# Editing a nanobody against MepB

The target was the MepB protein from Bacillota.

Target sequence: MDDKNFIRYIGDYRVHDSSIETILQNEDIIQVYLISNENEKIIVTFIDVKSMKSNRPEGMILYSISEMKEQPPFRKFIFVNWDEDNDASLEIIAKDCIFNN

Starting nanobody, numbered sequentially along the chain: QVQLQESGGGLVQTGGSLRLSCKASGRTSWLLVMAWSRQAPGKQREFVASINLRNGKPYYSGSVKGRFTVSRDNAKETVYLQMNDLKPEDSAVYYCAASNTWTSDASEVEYDYWGRGTQVTVSS

This is the structural model for those sequences.
Amino acid sequence: MDDKNFIRYIGDYRVHDSSIETILQNEDIIQVYLISNENEKIIVTFIDVKSMKSNRPEGMILYSISEMKEQPPFRKFIFVNWDEDNDASLEIIAKDCIFNN
Amino acid sequence: QVQLQESGGGLVQTGGSLRLSCKASGRTSWLLVMAWSRQAPGKQREFVASINLRNGKPYYSGSVKGRFTVSRDNAKETVYLQMNDLKPEDSAVYYCAASNTWTSDASEVEYDYWGRGTQVTVSS
């Protein structure tokens, strides 16, 4: 991960070792549903989404959700794959990110 | 790896209709957008229509809006292009394309996968 562009981790400790269950999209709102290693459902909601780029994201086990530098007003979010040998990925560029249960 | 296979092209008279199909196979569960582009001899390839695979929302170029309809059958991973009121200027090789990137401006999508194309010829 590129340290100089890193801003912050999104969410709390439950994101680590969680998996992406499903991704729902309504217009420019995207909801990413995670399931924690304790079987808790976690929802991360992205508002005013400019783009989504993915490769097989459902089932990916997360190391983190990392916010990276992006040109304002947009924010860039990378769902960091726990498994370095796995090519699964998810990247979202949006104006806002809301972490809910 | 995704393979795209178009079908349904052919010869049709002005004012006629054709329906193109594009079947996606392989690692298709992450595809976010499928689209149709076309290229006439001596011209640049141009966007025709696209469809968001998660919500089914279509987008059309101005030259075909109102005459063409894009749709999908997610159970079979097939996208269709219904072409009505065809004109000689619609004659081209029509290509199916797909992307694992969605953008809010559909004209900015970059396509990772392309089919071989199917010829549509509209006679006067």

All structures and changes in binding described here were computed predictions, and none was checked by experiment.

## T101G

The T101G edit in CDR3 was predicted to diminish binding relative to the starting design. The binder's Thr101 had rested against target Lys53, whereas glycine only grazed that residue and the neighbouring Met52. Removing the side chain probably cost useful packing and may also have loosened the loop. The starting design remained the parent, the best design so far and the basis for further edits.

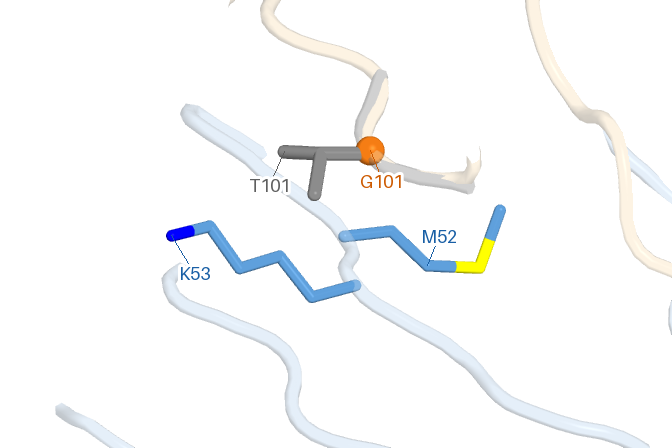
T101G beside target Met52 and Lys53, with the old side chain in gray, the new residue in orange and the target's residues in blue. Each close-up shows one of several predicted models, with close polar atoms joined by dashes; the text counts only contacts that most of the models share.

## L32Y, N55D, W102Y and S104E

Together, L32Y, N55D, W102Y and S104E were predicted to diminish binding greatly. In the parent, binder Leu32 lay against target Met52, while binder Trp102 covered target Gln25, Val49 and Ser51. The backbones of binder Trp102 and Ser104 also formed hydrogen bonds with those of target Met52 and Lys50, respectively, pairing CDR3 with a target strand. The variant could not be placed reliably on the target, so its new contacts were unknown and no single edit could be blamed.

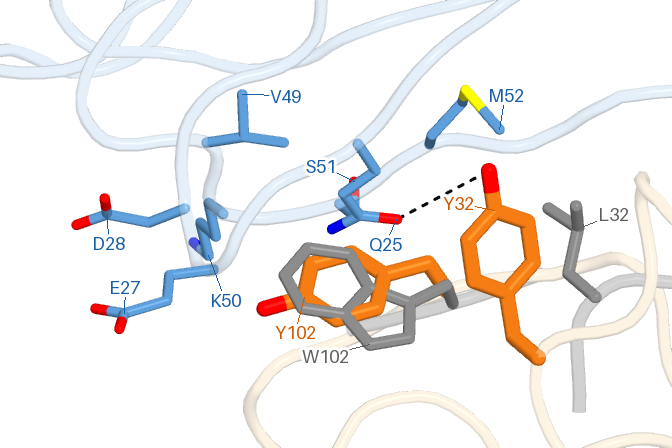
W102Y and L32Y, shown with target residues including Gln25, Val49, Ser51 and Met52.

## R54W

A large drop in binding was predicted for R54W in CDR2. The binder's Arg54 had formed a salt bridge with target Glu58, lain against target Ile23 and hydrogen-bonded to its backbone. With tryptophan, no dependable model of the complex emerged. A rigid, neutral ring cannot replace a charge pair, and it may also have fitted poorly where the flexible arginine had been.

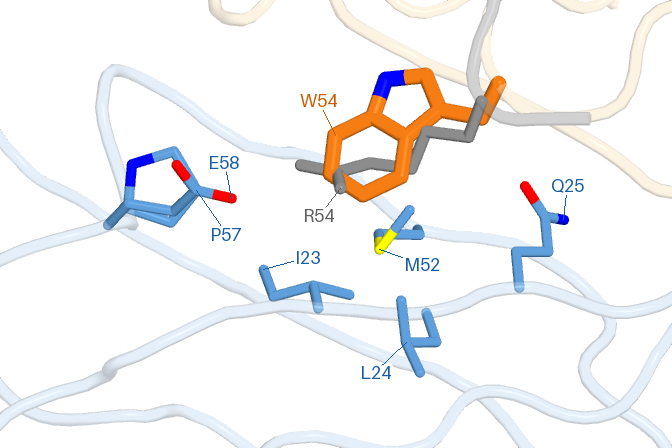
R54W among target residues including Ile23, Gln25 and Glu58.

## N55P

The CDR2 edit N55P was predicted to diminish binding sharply. The binder's Asn55 had only brushed target Gln25 and Glu27, yet the proline variant had no well-defined bound position. Such light contacts did not explain the loss. Proline restricts the backbone and lacks an amide hydrogen, so it may have distorted the loop carrying binder Arg54.

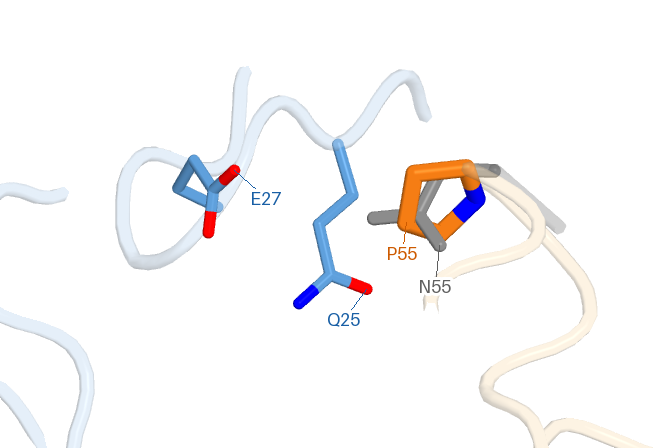
N55P near target Gln25 and Glu27.

## S104K

In CDR3, S104K was predicted to boost binding. Like the serine before it, binder Lys104 packed against target Lys50 and shared a backbone hydrogen bond with it. The longer side chain also reached target Asp28, adding packing and a salt bridge. The gain probably came from adding this charge pair while preserving the strand contact, and the variant became the parent.

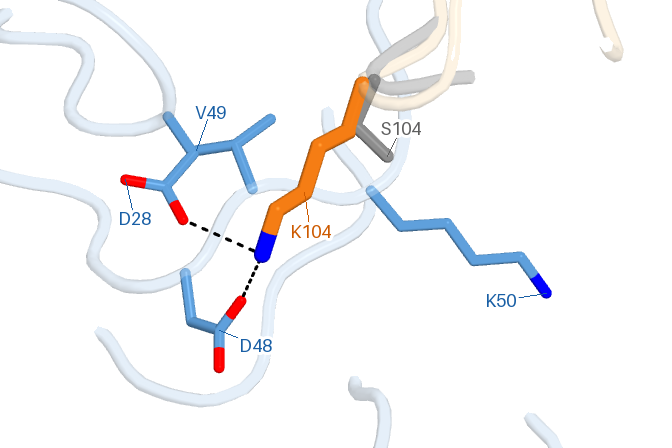
S104K with target Asp28, Asp48, Val49 and Lys50.

## W30Y, L32Q, N52H and T103Q

The combination of W30Y, L32Q, N52H and T103Q left predicted binding about the same. Binder Tyr30 kept the tryptophan's packing and hydrogen bond with target Asn55 and added a hydrogen bond to target Asp87. Binder Gln32 exchanged packing against target Met52 and Lys53 for hydrogen bonds to target Ser54.

Binder His52 preserved the hydrogen bond to target Gln25, and binder Gln103 stayed at the margin of the interface. Elsewhere, binder Lys104 lost its packing against target Lys50. Gains and losses may have cancelled, and the edits were not carried forward.

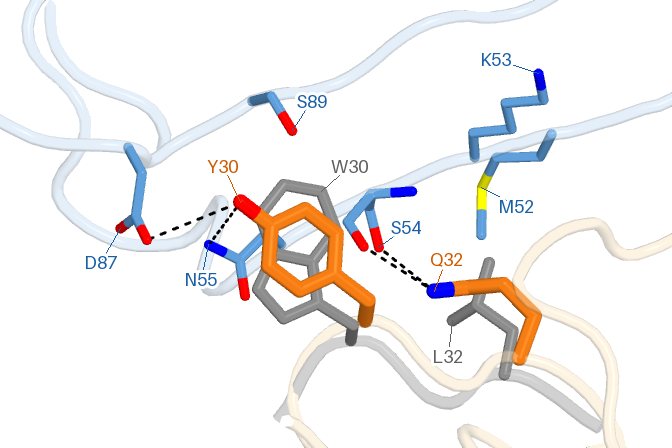
W30Y and L32Q with target residues including Met52, Ser54, Asn55 and Asp87.

## N55R

The N55R edit was predicted to diminish binding severely. The parent's Asn55 made only glancing contact with target Gln25, and the arginine variant yielded no trustworthy complex. The contacts did not account for this. Since both proline and arginine fared badly, asparagine may have mattered for the shape of CDR2, as it readily adopts turn conformations that most residues disfavor.

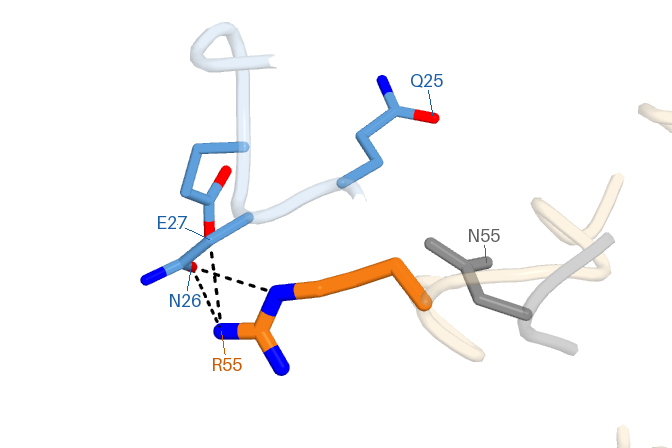
N55R near target Gln25, Asn26 and Glu27.

## L32F, R54F, K57R and N100Y

Predicted binding fell steeply when L32F, R54F, K57R and N100Y were combined. In the parent, binder Leu32 lay against target Met52 and Lys53, and binder Arg54 and Lys57 paired with target Glu58 and Glu27, respectively. The variant's placement was too uncertain to assign contacts. Losing the Arg54 charge was a plausible cause, as was crowding by the new aromatic rings, but the effects could not be separated.

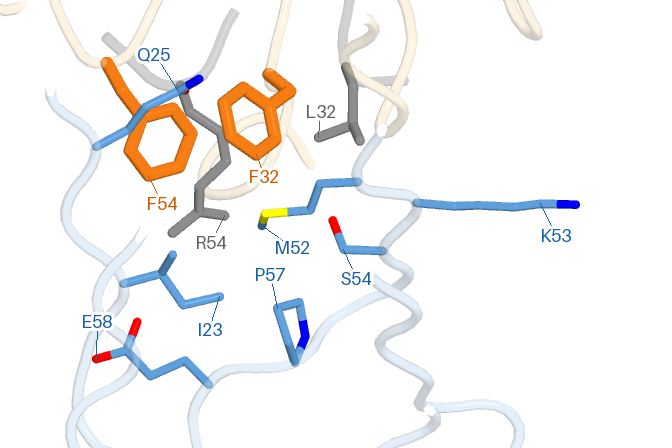
R54F and L32F with target residues including Ile23, Met52, Lys53 and Glu58.

## K57Y

The CDR2 edit K57Y made little difference to predicted binding. Binder Lys57 had formed a salt bridge with target Glu27, whereas tyrosine made no lasting contact with the target. That bridge apparently contributed little, as can happen when water competes well for both charges. The parent was retained.

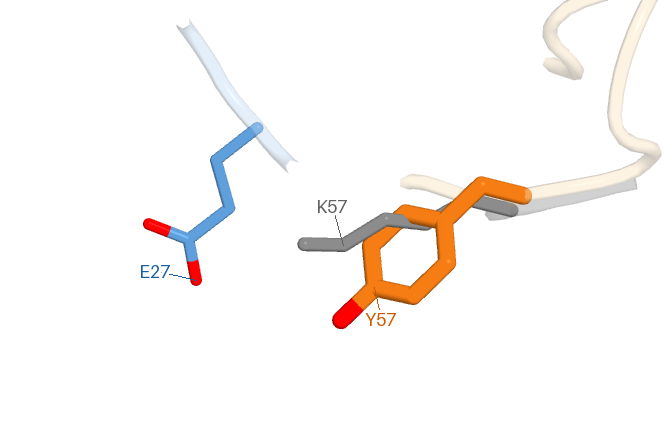
K57Y beside target Glu27.

## W30R

The W30R edit in CDR1 was predicted to boost binding. Binder Trp30 had both packed against and hydrogen-bonded to target Asn55, and arginine kept only the packing, so the direct contacts did not explain the gain. A positive charge may have suited the neighbourhood of target Asp87, although no steady salt bridge appeared in this variant. The new parent carried W30R and S104K.

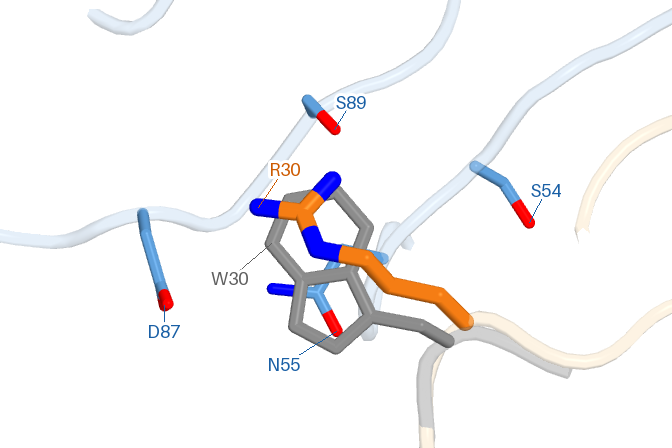
W30R with target Ser54, Asn55, Asp87 and Ser89.

## K104D

Reversing a charge with K104D was predicted to diminish binding greatly. Binder Lys104 had paired with target Asp28 and lain along target Lys50, but the aspartate variant had no reliable bound arrangement. Repulsion from Asp28 was a likely cause. That reading fitted the order of preference at this position: positive lysine, then neutral serine, then negative aspartate.

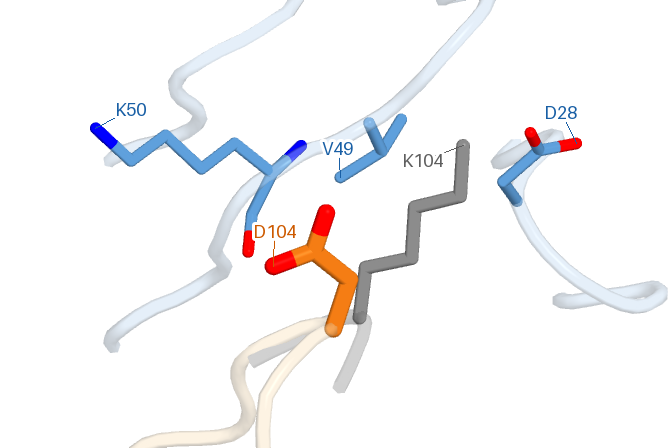
K104D with target Asp28, Val49 and Lys50.

## K57R

On its own, K57R was predicted to leave binding essentially unchanged. Binder Arg57 made the same salt bridge to target Glu27 that lysine had made. Taken with K57Y, this suggested a tolerant position, where neither exchanging nor removing the charged group mattered much. The parent kept its lysine.

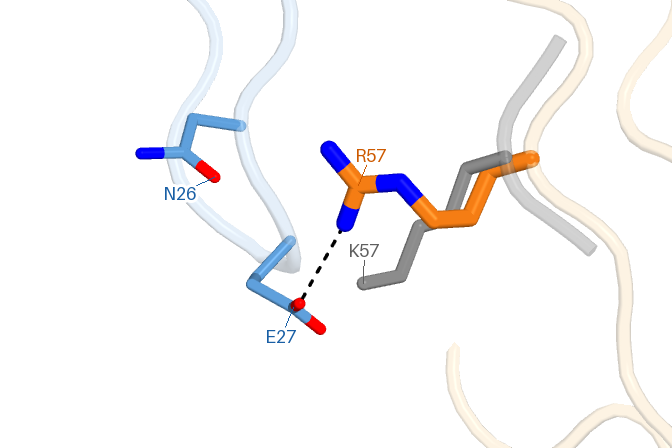
K57R beside target Asn26 and Glu27.

## R54G

The R54G edit was predicted to diminish binding by a wide margin. Glycine gave up the arginine's packing against target Ile23 and its salt bridge with target Glu58. The effects spread to CDR1, where binder Ser29 lost contacts with target Asn55 and Arg56, binder Leu32 left target Lys53, and binder Arg27 approached the like charge of target Arg56. A new backbone hydrogen bond between binder Asn100 and target Ser54 did not compensate. Because both a tiny and a bulky replacement fared badly, arginine's charge and reach probably mattered more than size alone.

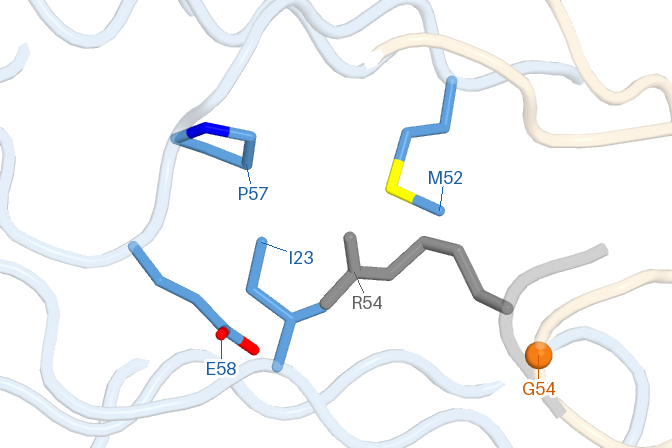
R54G with target Ile23, Met52, Pro57 and Glu58.

## R30W, R54L, K104S and V109I

A variant carrying R30W, R54L, K104S and V109I was predicted to bind far more weakly. Binder Leu54 touched target Gln25 instead of Ile23 and Glu58, and binder Ser104 no longer reached target Asp28. Binder Trp30 still lay against target Asn55, while binder Ile109 made no steady contact. The nanobody shifted on the target, and its Ser29 and Leu32 lost contacts. Undoing both earlier gains while removing Arg54 probably explained the decline, though each edit's share was unknown.

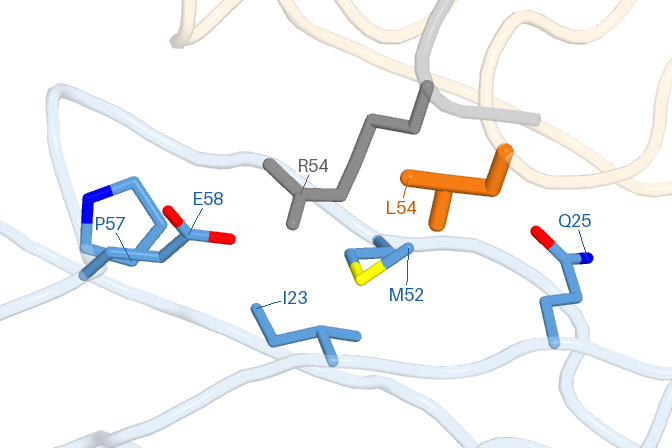
R54L among target residues including Ile23, Gln25 and Glu58.

## T103E

In CDR3, T103E was predicted to diminish binding strongly. Binder Thr103 had only skimmed target Lys50 and Ser51, whereas glutamate packed against Ser51. Elsewhere, binder Thr101 lost its packing against target Lys53, and binder Ser29 its hydrogen bond to target Asn55. Other contacts formed, including a salt bridge from binder Arg27 to target Asp87.

These mixed changes did not clearly explain so large a loss. Glutamine had been tolerated here in a combined variant, so the negative charge may have been the difficulty.

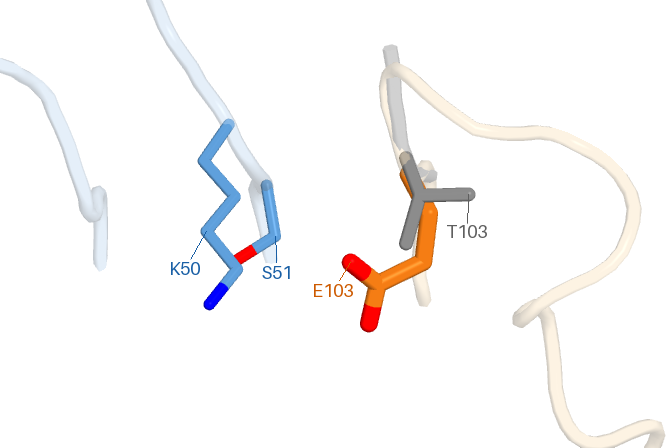
T103E beside target Lys50 and Ser51.

## L32Y

Made alone, L32Y was predicted to diminish binding drastically. Binder Leu32 had fitted against target Met52 and Lys53, and with tyrosine no convincing complex was found. The space against this target strand was probably too tight for a rigid aromatic ring. Both earlier combinations with an aromatic residue here had also fared very badly.

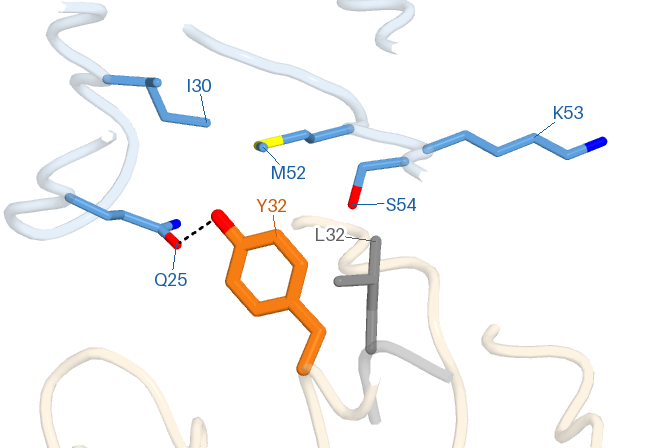
L32Y with target residues including Met52, Lys53 and Ser54.

## L32N

Weaker binding was predicted for L32N. Asparagine replaced the leucine's packing against target Met52 and Lys53 with hydrogen bonds to target Ser54, and binder Arg30 gained a salt bridge to target Asp87. Polar groups must shed water to form such bonds, so these may not have repaid the lost hydrophobic contact. Glutamine had made a similar exchange without a net loss, but it was longer and came with other edits.

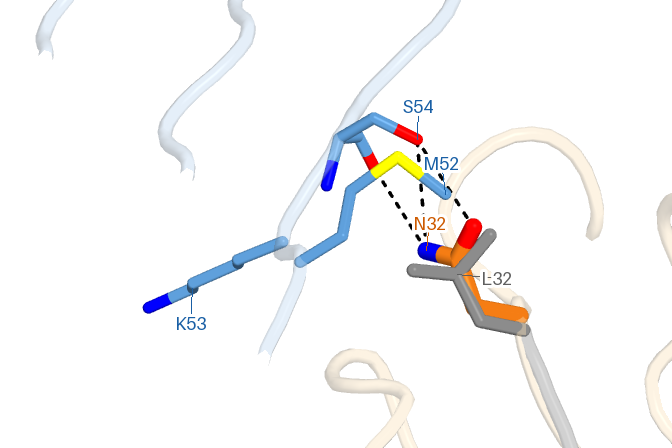
L32N beside target Met52, Lys53 and Ser54.

## S29Q

The CDR1 edit S29Q was predicted to diminish binding. Binder Ser29 had hydrogen-bonded to target Asn55 and Arg56, whereas glutamine retained only the packing against Arg56. A salt bridge between binder Arg30 and target Asp87 appeared without making up the difference. The short serine probably suited a close approach that the longer amide could not reproduce.

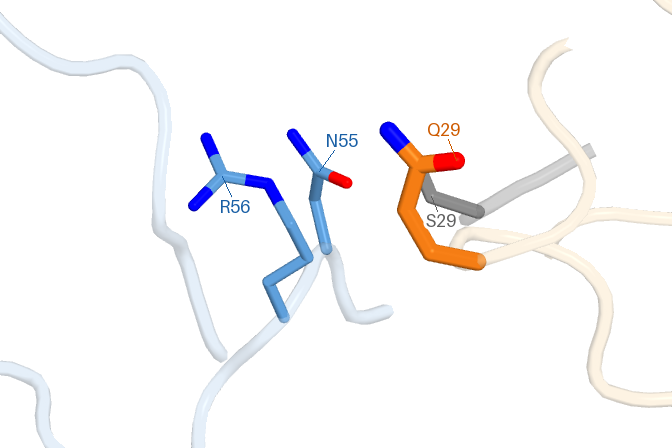
S29Q beside target Asn55 and Arg56.

## L32M, K57R, N100E and V109I

Together, L32M, K57R, N100E and V109I were predicted to boost binding. Binder Met32 kept the leucine's packing against target Met52 and Lys53 and extended it to Ser54. Binder Arg57 retained the salt bridge with target Glu27 and also packed against it. Binder Glu100, like the asparagine before it, made only slight contact, and binder position 109 still had no steady partner.

Methionine is hydrophobic, unbranched and flexible, so it may have followed the target strand where a ring could not. However, only K57R had been tried alone, with little effect, and the gain could be assigned only to the set. All four edits were kept.

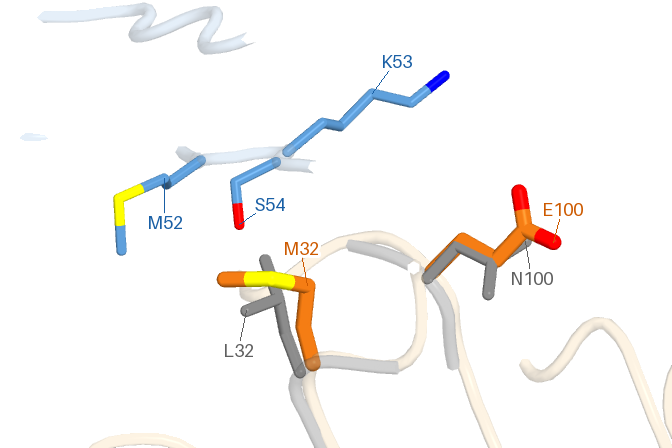
L32M and N100E with target Met52, Lys53 and Ser54.

## The design with W30R, L32M, K57R, N100E, S104K and V109I

This last variant was the best overall, and its accumulated edits were predicted to boost binding greatly over the starting nanobody. Its interface was modelled with confidence.

Final sequence: QVQLQESGGGLVQTGGSLRLSCKASGRTSRLMVMAWSRQAPGKQREFVASINLRNGRPYYSGSVKGRFTVSRDNAKETVYLQMNDLKPEDSAVYYCAASETWTKDASEIEYDYWGRGTQVTVSS

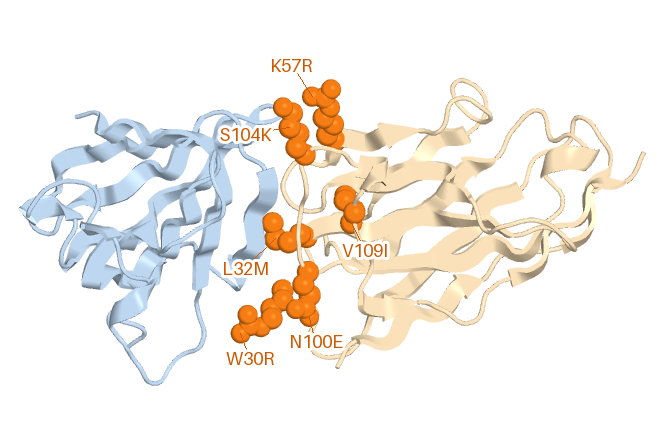
The whole final complex, with the target in pale blue, the binder in pale orange and the side chains that differ from the start as orange spheres.

## What the predictions favored against MepB

The predictions favored a binder that lay along the target strand from Lys50 to Asn55 and offered positive side chains to nearby acidic residues. The best-supported pairings were binder Arg54 with target Glu58 and binder Lys104 with target Asp28. Arginine was also preferred to tryptophan at binder position 30, whereas the charge at binder position 57 appeared dispensable.

Against the strand, binder position 32 suited a nonaromatic hydrophobic residue, leucine or methionine. Binder Thr101 supplied packing, and binder Ser29 supplied close hydrogen bonds. Binder Trp102, with its broad packing and backbone bond to target Met52, and binder Asn52, bonded to target Gln25, persisted from start to finish, though neither was edited alone.

In the binder, the predictions disfavored replacing Arg54, putting an aromatic ring or asparagine at position 32, and placing acidic residues at 103 or 104. They also argued against glycine at 101, glutamine at 29, and proline or arginine at 55, where asparagine seemed important despite scarcely meeting the target.